# Mutating a nanobody against a bacterial ABM domain-containing protein

The target was an ABM domain-containing protein from bacteria.

Target sequence: MTITIIGTVVGRPDTRDELERLLAAQVEPTRSEPGCINYDFHVDANDECIFIFYENWASQADLDAHMVMPHLAPLMGQIDRLLAEPITIRHLRMISSRTADEARMRQG

Starting nanobody, numbered sequentially along the chain: EVQLVESGGGLVQPGRSLTLSCAASGFRVADYVMGWYRQAPGKQRELVAAIANRATNQADSVKGRFTISRDNAKNSIYLQMNSLRPEDTALYYCAALDGDTLIIYWGQGTQVTVSS

Computed backbone of the complex, before any changes:
Amino acid sequence: MTITIIGTVVGRPDTRDELERLLAAQVEPTRSEPGCINYDFHVDANDECIFIFYENWASQADLDAHMVMPHLAPLMGQIDRLLAEPITIRHLRMISSRTADEARMRQG
Amino acid sequence: EVQLVESGGGLVQPGRSLTLSCAASGFRVADYVMGWYRQAPGKQRELVAAIANRATNQADSVKGRFTISRDNAKNSIYLQMNSLRPEDTALYYCAALDGDTLIIYWGQGTQVTVSS
């Protein structure tokens, strides 16, 4: 079952550029991980200090493997000092169909 | 309050084995990304091994020699260190990463010295 993640990261105004660079560096390595369906990095249209990750993972096992990947280590060592508030992570399960093709495949 | 207490370090001859233990309190180890890090004199702290649910990973320098494990009933994690070498000498730290906030909690460290 697909796992959907919404992660909200709020930076400090004086170091938001550094936070953006560190978060952006995660995108390509994470997209290459097994089971990563998408890994999309956003900034809020009205507040340049608010970043949002929208992610879908093929399974919980794939998400667990992501959490132990070595490319996360540089971020983990620095992120606390760059945050204006604690990160919020929502774990979601999609209840709508993704596409008509996916709905057709489930019937077949 | 979150606490991590490492034990099991010591002086050991090359080729021998040690098991490090980390007892956690204030949270369940099953709910966190748990890891072992090490820091040798004059070097940066580096990841040795990590575990989240059933997923594990290890640094390339210790693959095949070190194994991380977890005991949920004792709320503890372990590092089995086999075929120890002098370059494994370091202060070893237990770490807990809260997956919902990415806050990292550290233990005090346990010294491992590998010398003939």
């Amino acid at each position: 079952m697909t796992i959907t993640i919404i992660g909200t990261v709020v930076g400090r105004p004086d170091t938001r550029d550094e936070l953006e660079r560190l978060l952006a560096a995660q995108v390509e390595p994470t997209r290459s991980e097994p089971g990563c369906i998408n890994y999309d990095f956003h900034v809020d249209a009205n507040d340049e200090c608010i970043f949002i990750f929208y992610e879908n993972w093929a399974s919980q096992a794939d998400l667990d493997a992501h959490m132990v990947m070595p490319h996360l280590a540089p971020l983990m060592g620095q992120i606390d000092r760059l945050l204006a508030e604690p990160i919020t992570i929502r774990h979601l399960r999609m209840i709508s169909s993704r596409t008509a093709d996916e709905a057709r495949m489930r019937q077949g | 309050e979150v606490q991590l207490v490492e034990s099991g370090g010591g002086l050991v001859q090359p080729g021998r084995s040690l098991t490090l233990s980390c007892a956690a309190s204030g949270f369940r180890v099953a709910d966190y990304v748990m890891g072992w890090y090490r820091q040798a004199p004059g070097k940066q702290r580096e990841l040795v091994a990590a575990i989240a649910n059933r997923a594990t990973n290890q640094a390339d320098s210790v693959k095949g020699r070190f194994t991380i494990s977890r005991d949920n009933a004792k709320n503890s994690i372990y590092l089995q260190m086999n075929s120890l070498r002098p370059e494994d000498t370091a202060l070893y730290y237990c770490a807990a990463l809260d997956g919902d906030t990415l806050i990292i909690y550290w233990g005090q460290g346990t010294q491992v010295t590998v010398s003939s």

All structures and effects on binding described here were computed, not measured.

## 1. G99P

The G99P mutation in the nanobody's CDR3 greatly improved predicted binding. Glycine had only grazed target I89, and proline made similarly faint contact with target M67, I89 and H91, too little to explain the gain. Because glycine leaves a backbone unusually flexible, replacing it may have helped the loop hold a suitable shape. This mutant became the baseline.

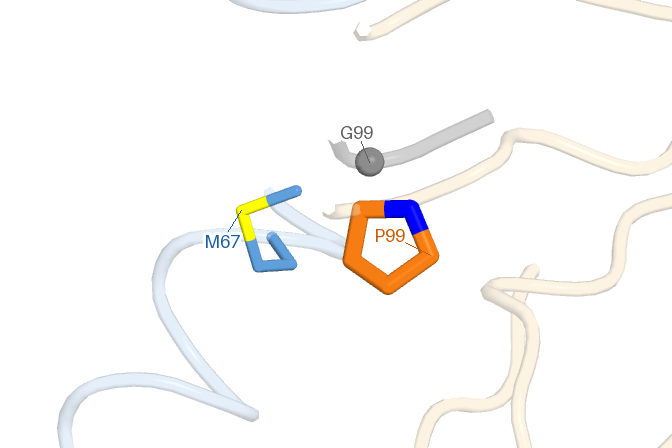
G99P beside target M67, with the old side chain in gray, the new one in orange and the target in blue. Dashes in these pictures mark polar contacts in a single prediction; some don't hold up in repeat predictions, and the text doesn't count them.

## 2. Q58Y, L102F and I104Q

Predicted binding improved when Q58Y in CDR2 was combined with L102F and I104Q in CDR3. Position 58 made no lasting target contact in either form. L102 had rested against target M76, I87 and I89, whereas F102 met L75 and I87. I104 had only brushed target M76, but Q104 packed against it and hydrogen-bonded to the backbone of target L75 and G77, which a hydrocarbon side chain cannot do.

Nanobody Y37, L97 and W106 also closed in on target M76, while nanobody N57 lost its hydrogen bond to the target V68 backbone. No single mutation could be credited from this comparison, and all three entered the baseline.

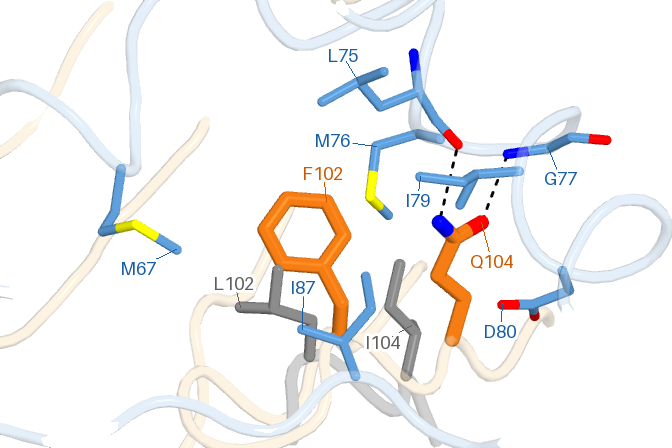
L102F and I104Q with target M67, L75, M76, G77, I79, D80 and I87.

## 3. A52F

A52F in CDR2 improved predicted binding. Alanine had scarcely reached target D64, M67 and V68, while phenylalanine lay against D64 and M67. Nanobody F102 also shifted from target L75 to M67. The larger ring probably covered helix surface that a methyl group had left open. A52F was carried into the baseline.

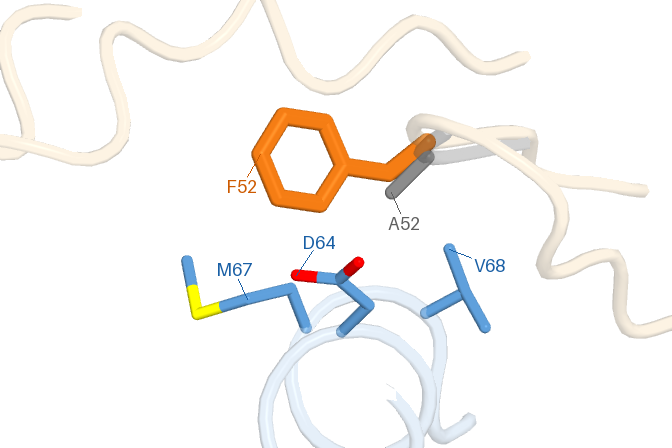
A52F with target D64, M67 and V68.

## 4. I51V

With I51V in CDR2, predicted binding was essentially unchanged. Both side chains only skimmed target V68, so the missing methyl group probably mattered little. Nanobody F102 moved from target M67 to L75, and nanobody D100 and T101 lost their backbone hydrogen bonds with target I89 and I87, respectively, at no evident cost. The baseline was kept.

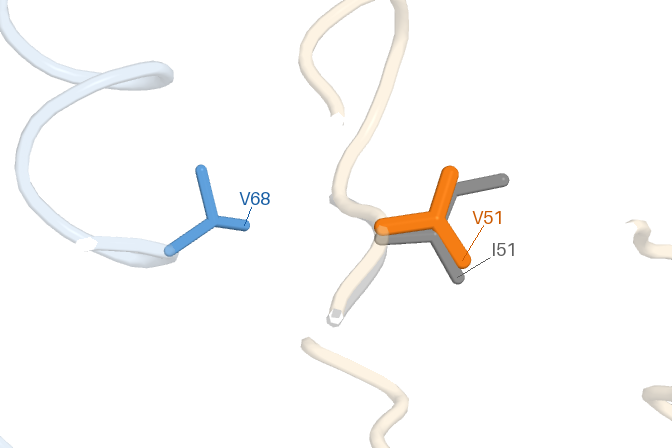
I51V next to target V68.

## 5. A50W

Introducing A50W into CDR2 reduced predicted binding. Tryptophan sat against target V68, as alanine had, but contacts shifted elsewhere. Nanobody Y37 and W106 left target M76, and nanobody Q104 moved a hydrogen bond from the backbone of target L75 to that of M76. New packing by nanobody L47 on target A73 and F102 on target M76 did not compensate. The bulky ring may have changed how the nanobody was seated, and A50 was retained.

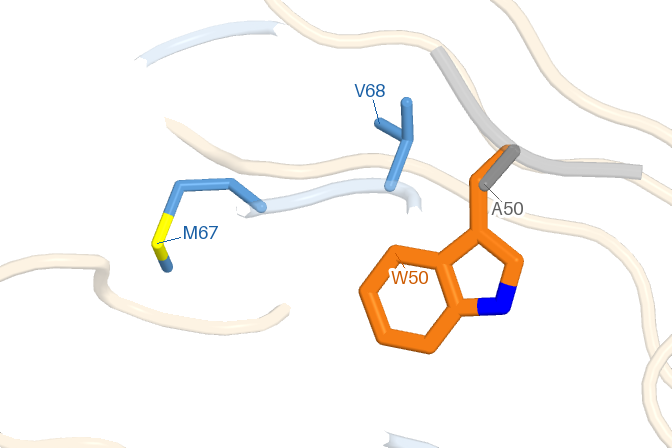
A50W with target M67 and V68.

## 6. P99A

P99A in CDR3 left predicted binding about the same. Alanine, like proline, lightly touched target M67 and I89. The backbone bonds of nanobody D100 and T101 disappeared, and F102 exchanged target M67 for L75 and I79. Since alanine served equally well here, the earlier gain probably owed more to removing glycine than to the proline ring itself. P99 stayed in the baseline.

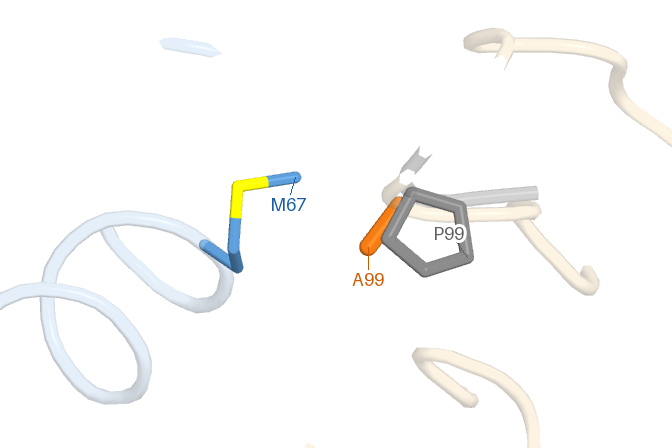
P99A beside target M67.

## 7. F102I

Predicted binding was sharply reduced by F102I in CDR3. Phenylalanine had bridged target M67, I87 and I89, whereas isoleucine kept I87 and I89 but met M76 in place of M67. Nanobody Y37 lost target M76, and D100 and T101 lost their backbone bonds. Hydrophobicity alone seemed insufficient: a smaller, branched side chain may have filled this space less well than a flat ring. The mutation was dropped.

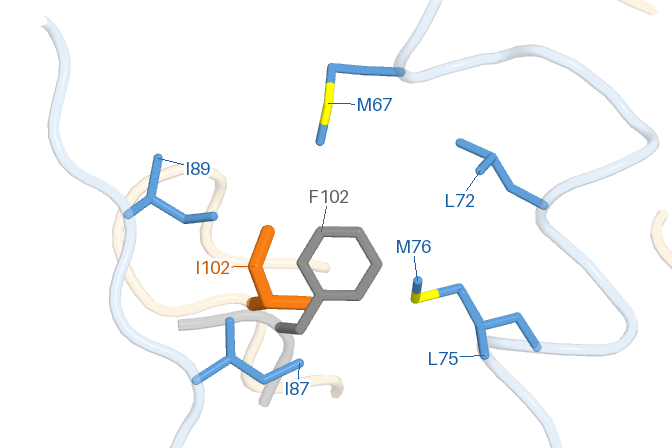
F102I among target M67, L72, L75, M76, I87 and I89.

## 8. T56V

The CDR2 mutation T56V made no appreciable difference to predicted binding. Threonine and the similarly shaped valine both lay at the fringe of target V68, suggesting that the hydroxyl contributed little. Nanobody F102 gained target L75 and lost I89. The baseline stood.

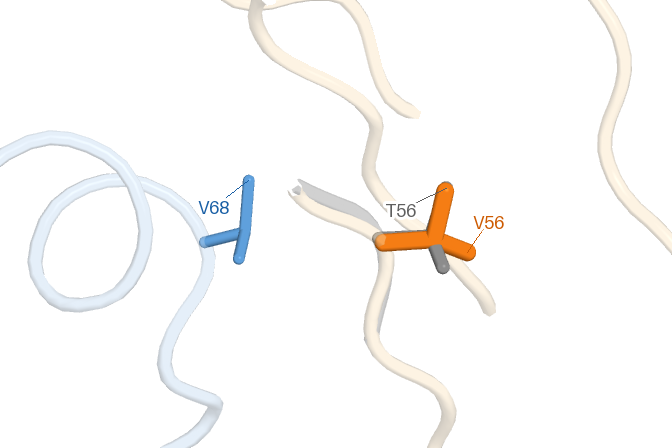
T56V next to target V68.

## 9. F52R, T101F and F102W

Together, F52R in CDR2 and T101F and F102W in CDR3 greatly reduced predicted binding. R52 formed a salt bridge with target D64 but gave up target M67. F101 lost the backbone bond to target I87, while W102 added target L75 and M76 to its predecessor's partners.

Nanobody Y37 and W106 came away from target M76, and Q104 switched a hydrogen bond from the target L75 backbone to M76. Tryptophan may have crowded the site, although the mutations' effects could not be separated. None was kept.

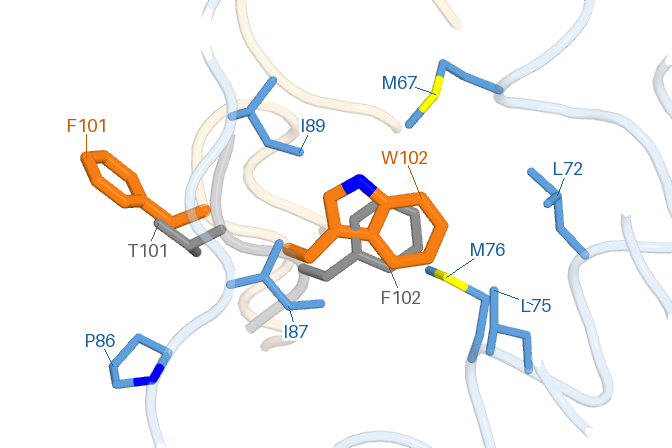
F102W and T101F with target M67, L72, L75, M76, P86, I87 and I89.

## 10. V33Y

The CDR1 mutant V33Y showed reduced predicted binding. Valine had contacted target M67 alone, while tyrosine extended to V68 and M76 as well. Nanobody D100 lost its backbone bond to target I89, but that loss had been tolerated before, so the contacts gave no clear explanation. The ring was possibly too large for the space, and V33 remained.

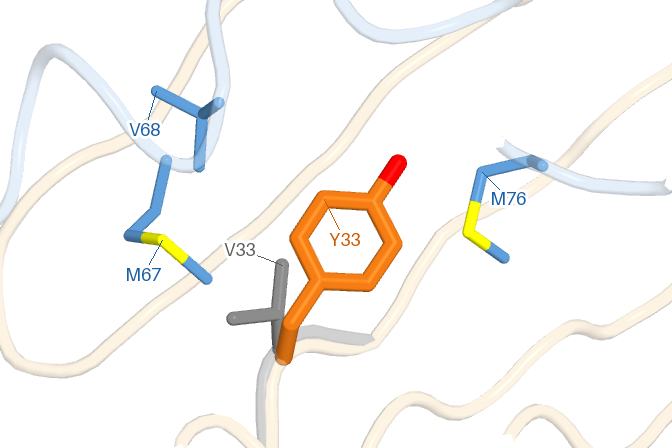
V33Y with target M67, V68 and M76.

## 11. Q104M

Q104M in CDR3 reduced predicted binding. Methionine still lay against target M76, but lost glutamine's contact with target D80 and its hydrogen bonds to the L75 and G77 backbone. Nanobody Y37, N57 and D100 also lost their interactions with target M76, P70 and I89, respectively. As the two side chains are similar in length, the result pointed to the amide, which can satisfy exposed backbone groups. The baseline kept Q104.

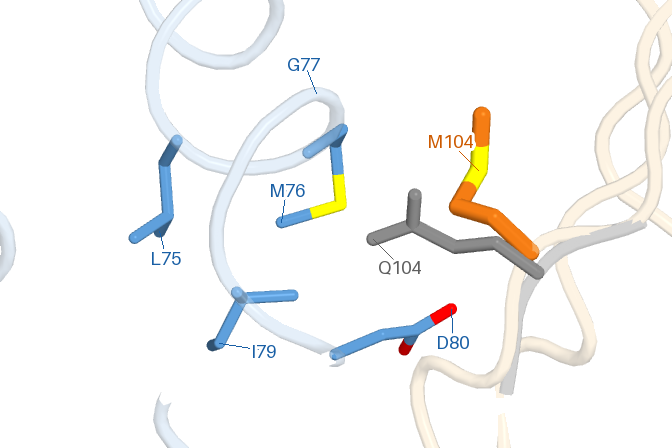
Q104M with target L75, M76, G77, I79 and D80.

## 12. I103T

Predicted binding held roughly steady after I103T in CDR3. Isoleucine had leaned on target P86, whereas the smaller, polar threonine found no consistent partner. Nanobody T101 lost its backbone bond, and F102 picked up target L75. The contact with target P86 appeared dispensable, and the baseline was left as it was.

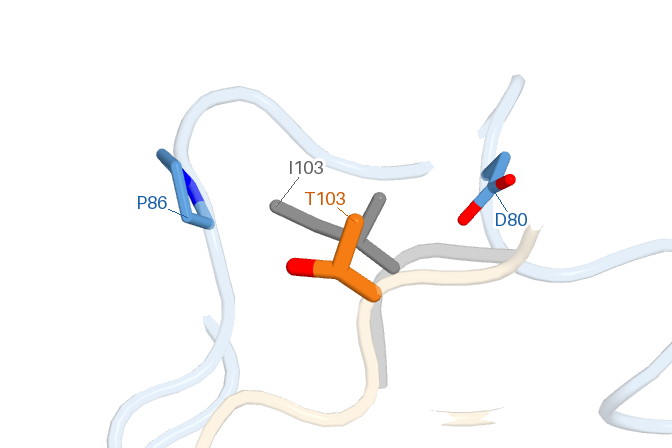
I103T with target D80 and P86.

## 13. I103L

I103L left predicted binding practically unchanged. Leucine preserved the hydrophobic character but also let go of target P86, and nanobody F102 again gained target L75. With both polar and nonpolar replacements tolerated, this side chain seemed peripheral. The mutation was not adopted.

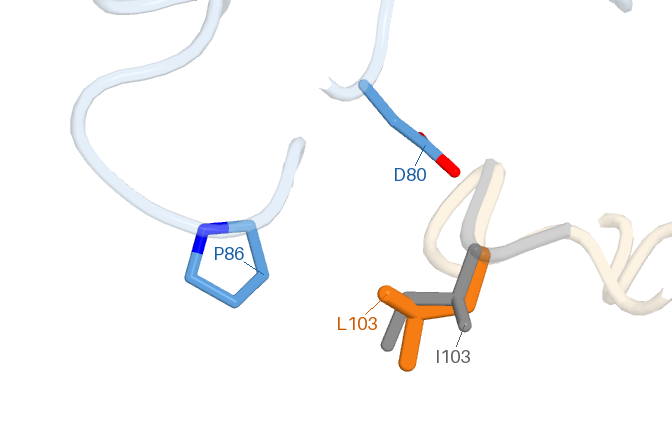
I103L with target D80 and P86.

## 14. A50K

With A50K in CDR2, predicted binding was reduced. Lysine maintained the contact with target V68 and added a hydrogen bond to the target M67 backbone. However, nanobody Y37 lost target M76 and N57 lost target P70. As with A50W, nanobody F102 gained target M76, and Q104 moved a hydrogen bond from target L75 to M76. Similar shifts from two chemically different large residues suggested that size was the problem, and alanine stayed.

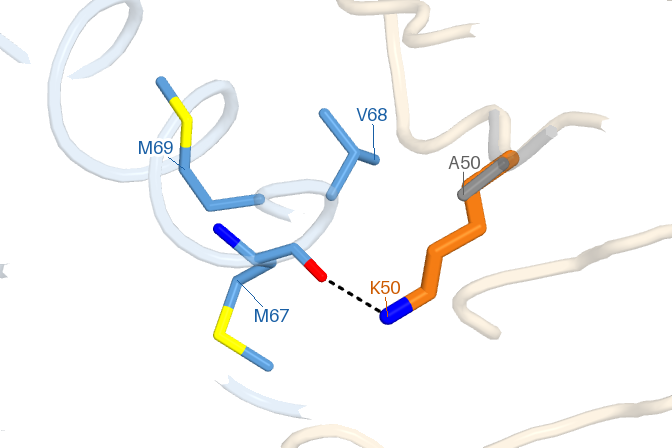
A50K with target M67, V68 and M69.

## 15. N57G, T101N and Q104R

Combining N57G in CDR2 with T101N and Q104R in CDR3 reduced predicted binding. Glycine gave up asparagine's packing against target V68 and P70, and N101 lacked the backbone bond to target I87. R104 stayed against target M76 and formed a salt bridge with D80, but bonded to the M76 backbone instead of L75 and G77.

Nanobody L47 gained target A73, W106 lost target M76, and D100 lost its backbone bond. The new charge pair apparently did not offset the losses, though no one mutation could be blamed. All three were discarded.

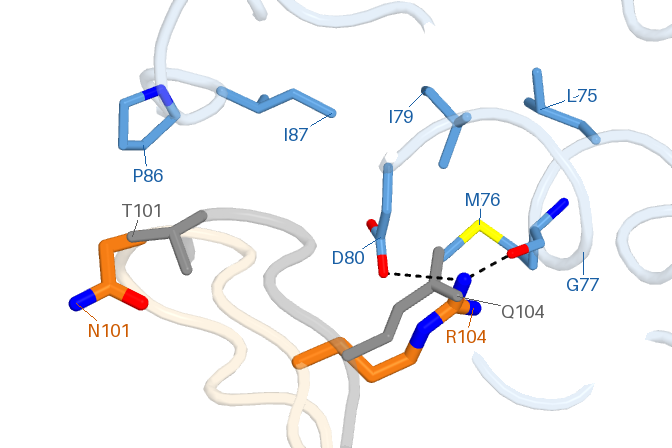
Q104R and T101N with target L75, M76, G77, I79, D80, P86 and I87.

## 16. T101Y

After T101Y in CDR3, predicted binding was much the same. Tyrosine only brushed target I87, where threonine had made a backbone bond, and nanobody D100 lost its bond too. Nanobody F102 traded target M67 and I89 for L75 and I79. An aromatic residue thus seemed acceptable at position 101 without offering an advantage, and T101 was kept.

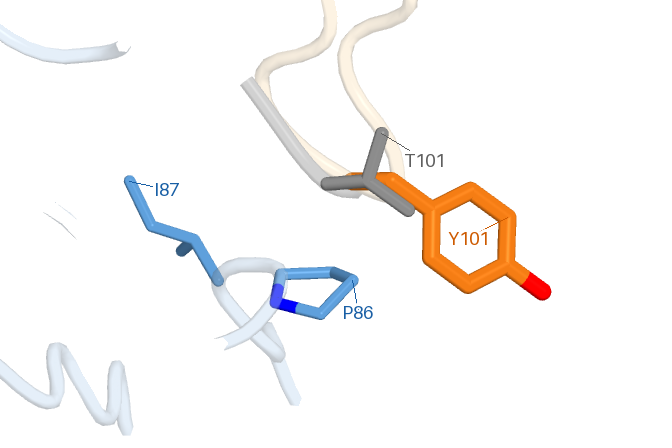
T101Y with target P86 and I87.

## 17. D100I, T101F and Q104L

The CDR3 mutations D100I, T101F and Q104L strongly reduced predicted binding. I100 and F101 lacked the backbone bonds to target I89 and I87, although F101 settled against target P86. L104 met target A73, abandoning glutamine's hydrogen bonds and its packing against target M76 and D80.

Nanobody Y37 and W106 lost target M76, F102 gained target L72 and M76, and N57 exchanged its contact with target P70 for a hydrogen bond to the V68 backbone. Losing the amide plausibly contributed, as in Q104M, but its share was uncertain. The mutant was set aside.

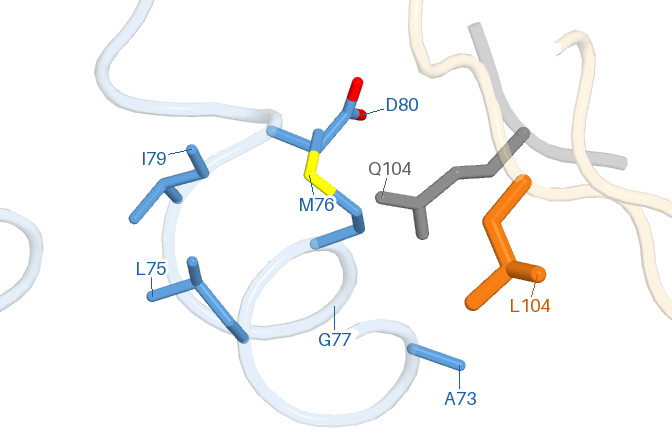
Q104L with target A73, L75, M76, G77, I79 and D80.

## The final design

The best design was mutant 3, carrying A52F, Q58Y, G99P, L102F and I104Q. Its predicted binding was greatly improved over the starting nanobody, and its interface was modelled with confidence.

Final sequence: EVQLVESGGGLVQPGRSLTLSCAASGFRVADYVMGWYRQAPGKQRELVAAIFNRATNYADSVKGRFTISRDNAKNSIYLQMNSLRPEDTALYYCAALDPDTFIQYWGQGTQVTVSS

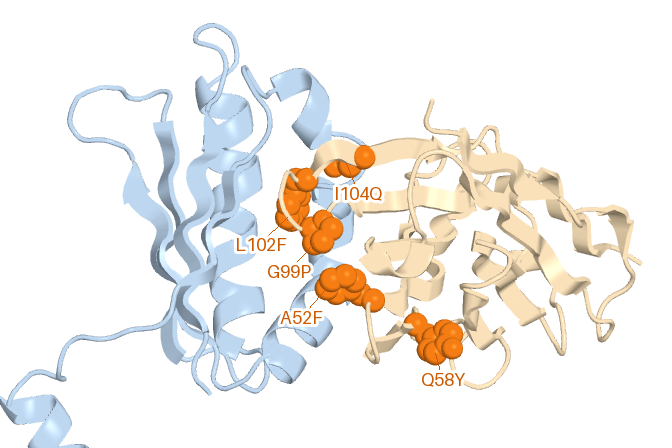
The whole final complex, with the target in pale blue, the nanobody in pale orange and the side chains that differ from the start as orange spheres.

## What this target wanted from a binder

The predictions favored closely fitted hydrophobic cover over target M67, V68, M76, I87 and I89. Phenylalanine suited nanobody position 52, against target D64 and M67, and position 102, between target M67, I87 and I89. Small residues suited nanobody positions 33 and 50, facing target M67 and V68. Nanobody Y37, L97 and W106 surrounded target M76, and every mutant with reduced predicted binding except V33Y lost the Y37 or W106 contact.

The models also favored glutamine at nanobody position 104, bonded to the backbone of target L75 and G77, and proline or alanine rather than glycine at position 99. Nanobody N53 hydrogen-bonded to target D64 but was never varied, while positions 51, 56, 101 and 103 tolerated the single substitutions tried.

The predictions argued against bulk at nanobody positions 33 and 50, isoleucine at 102 and removal of the amide at 104. New salt bridges to target D64 or D80 did not rescue combinations that disturbed the surrounding packing.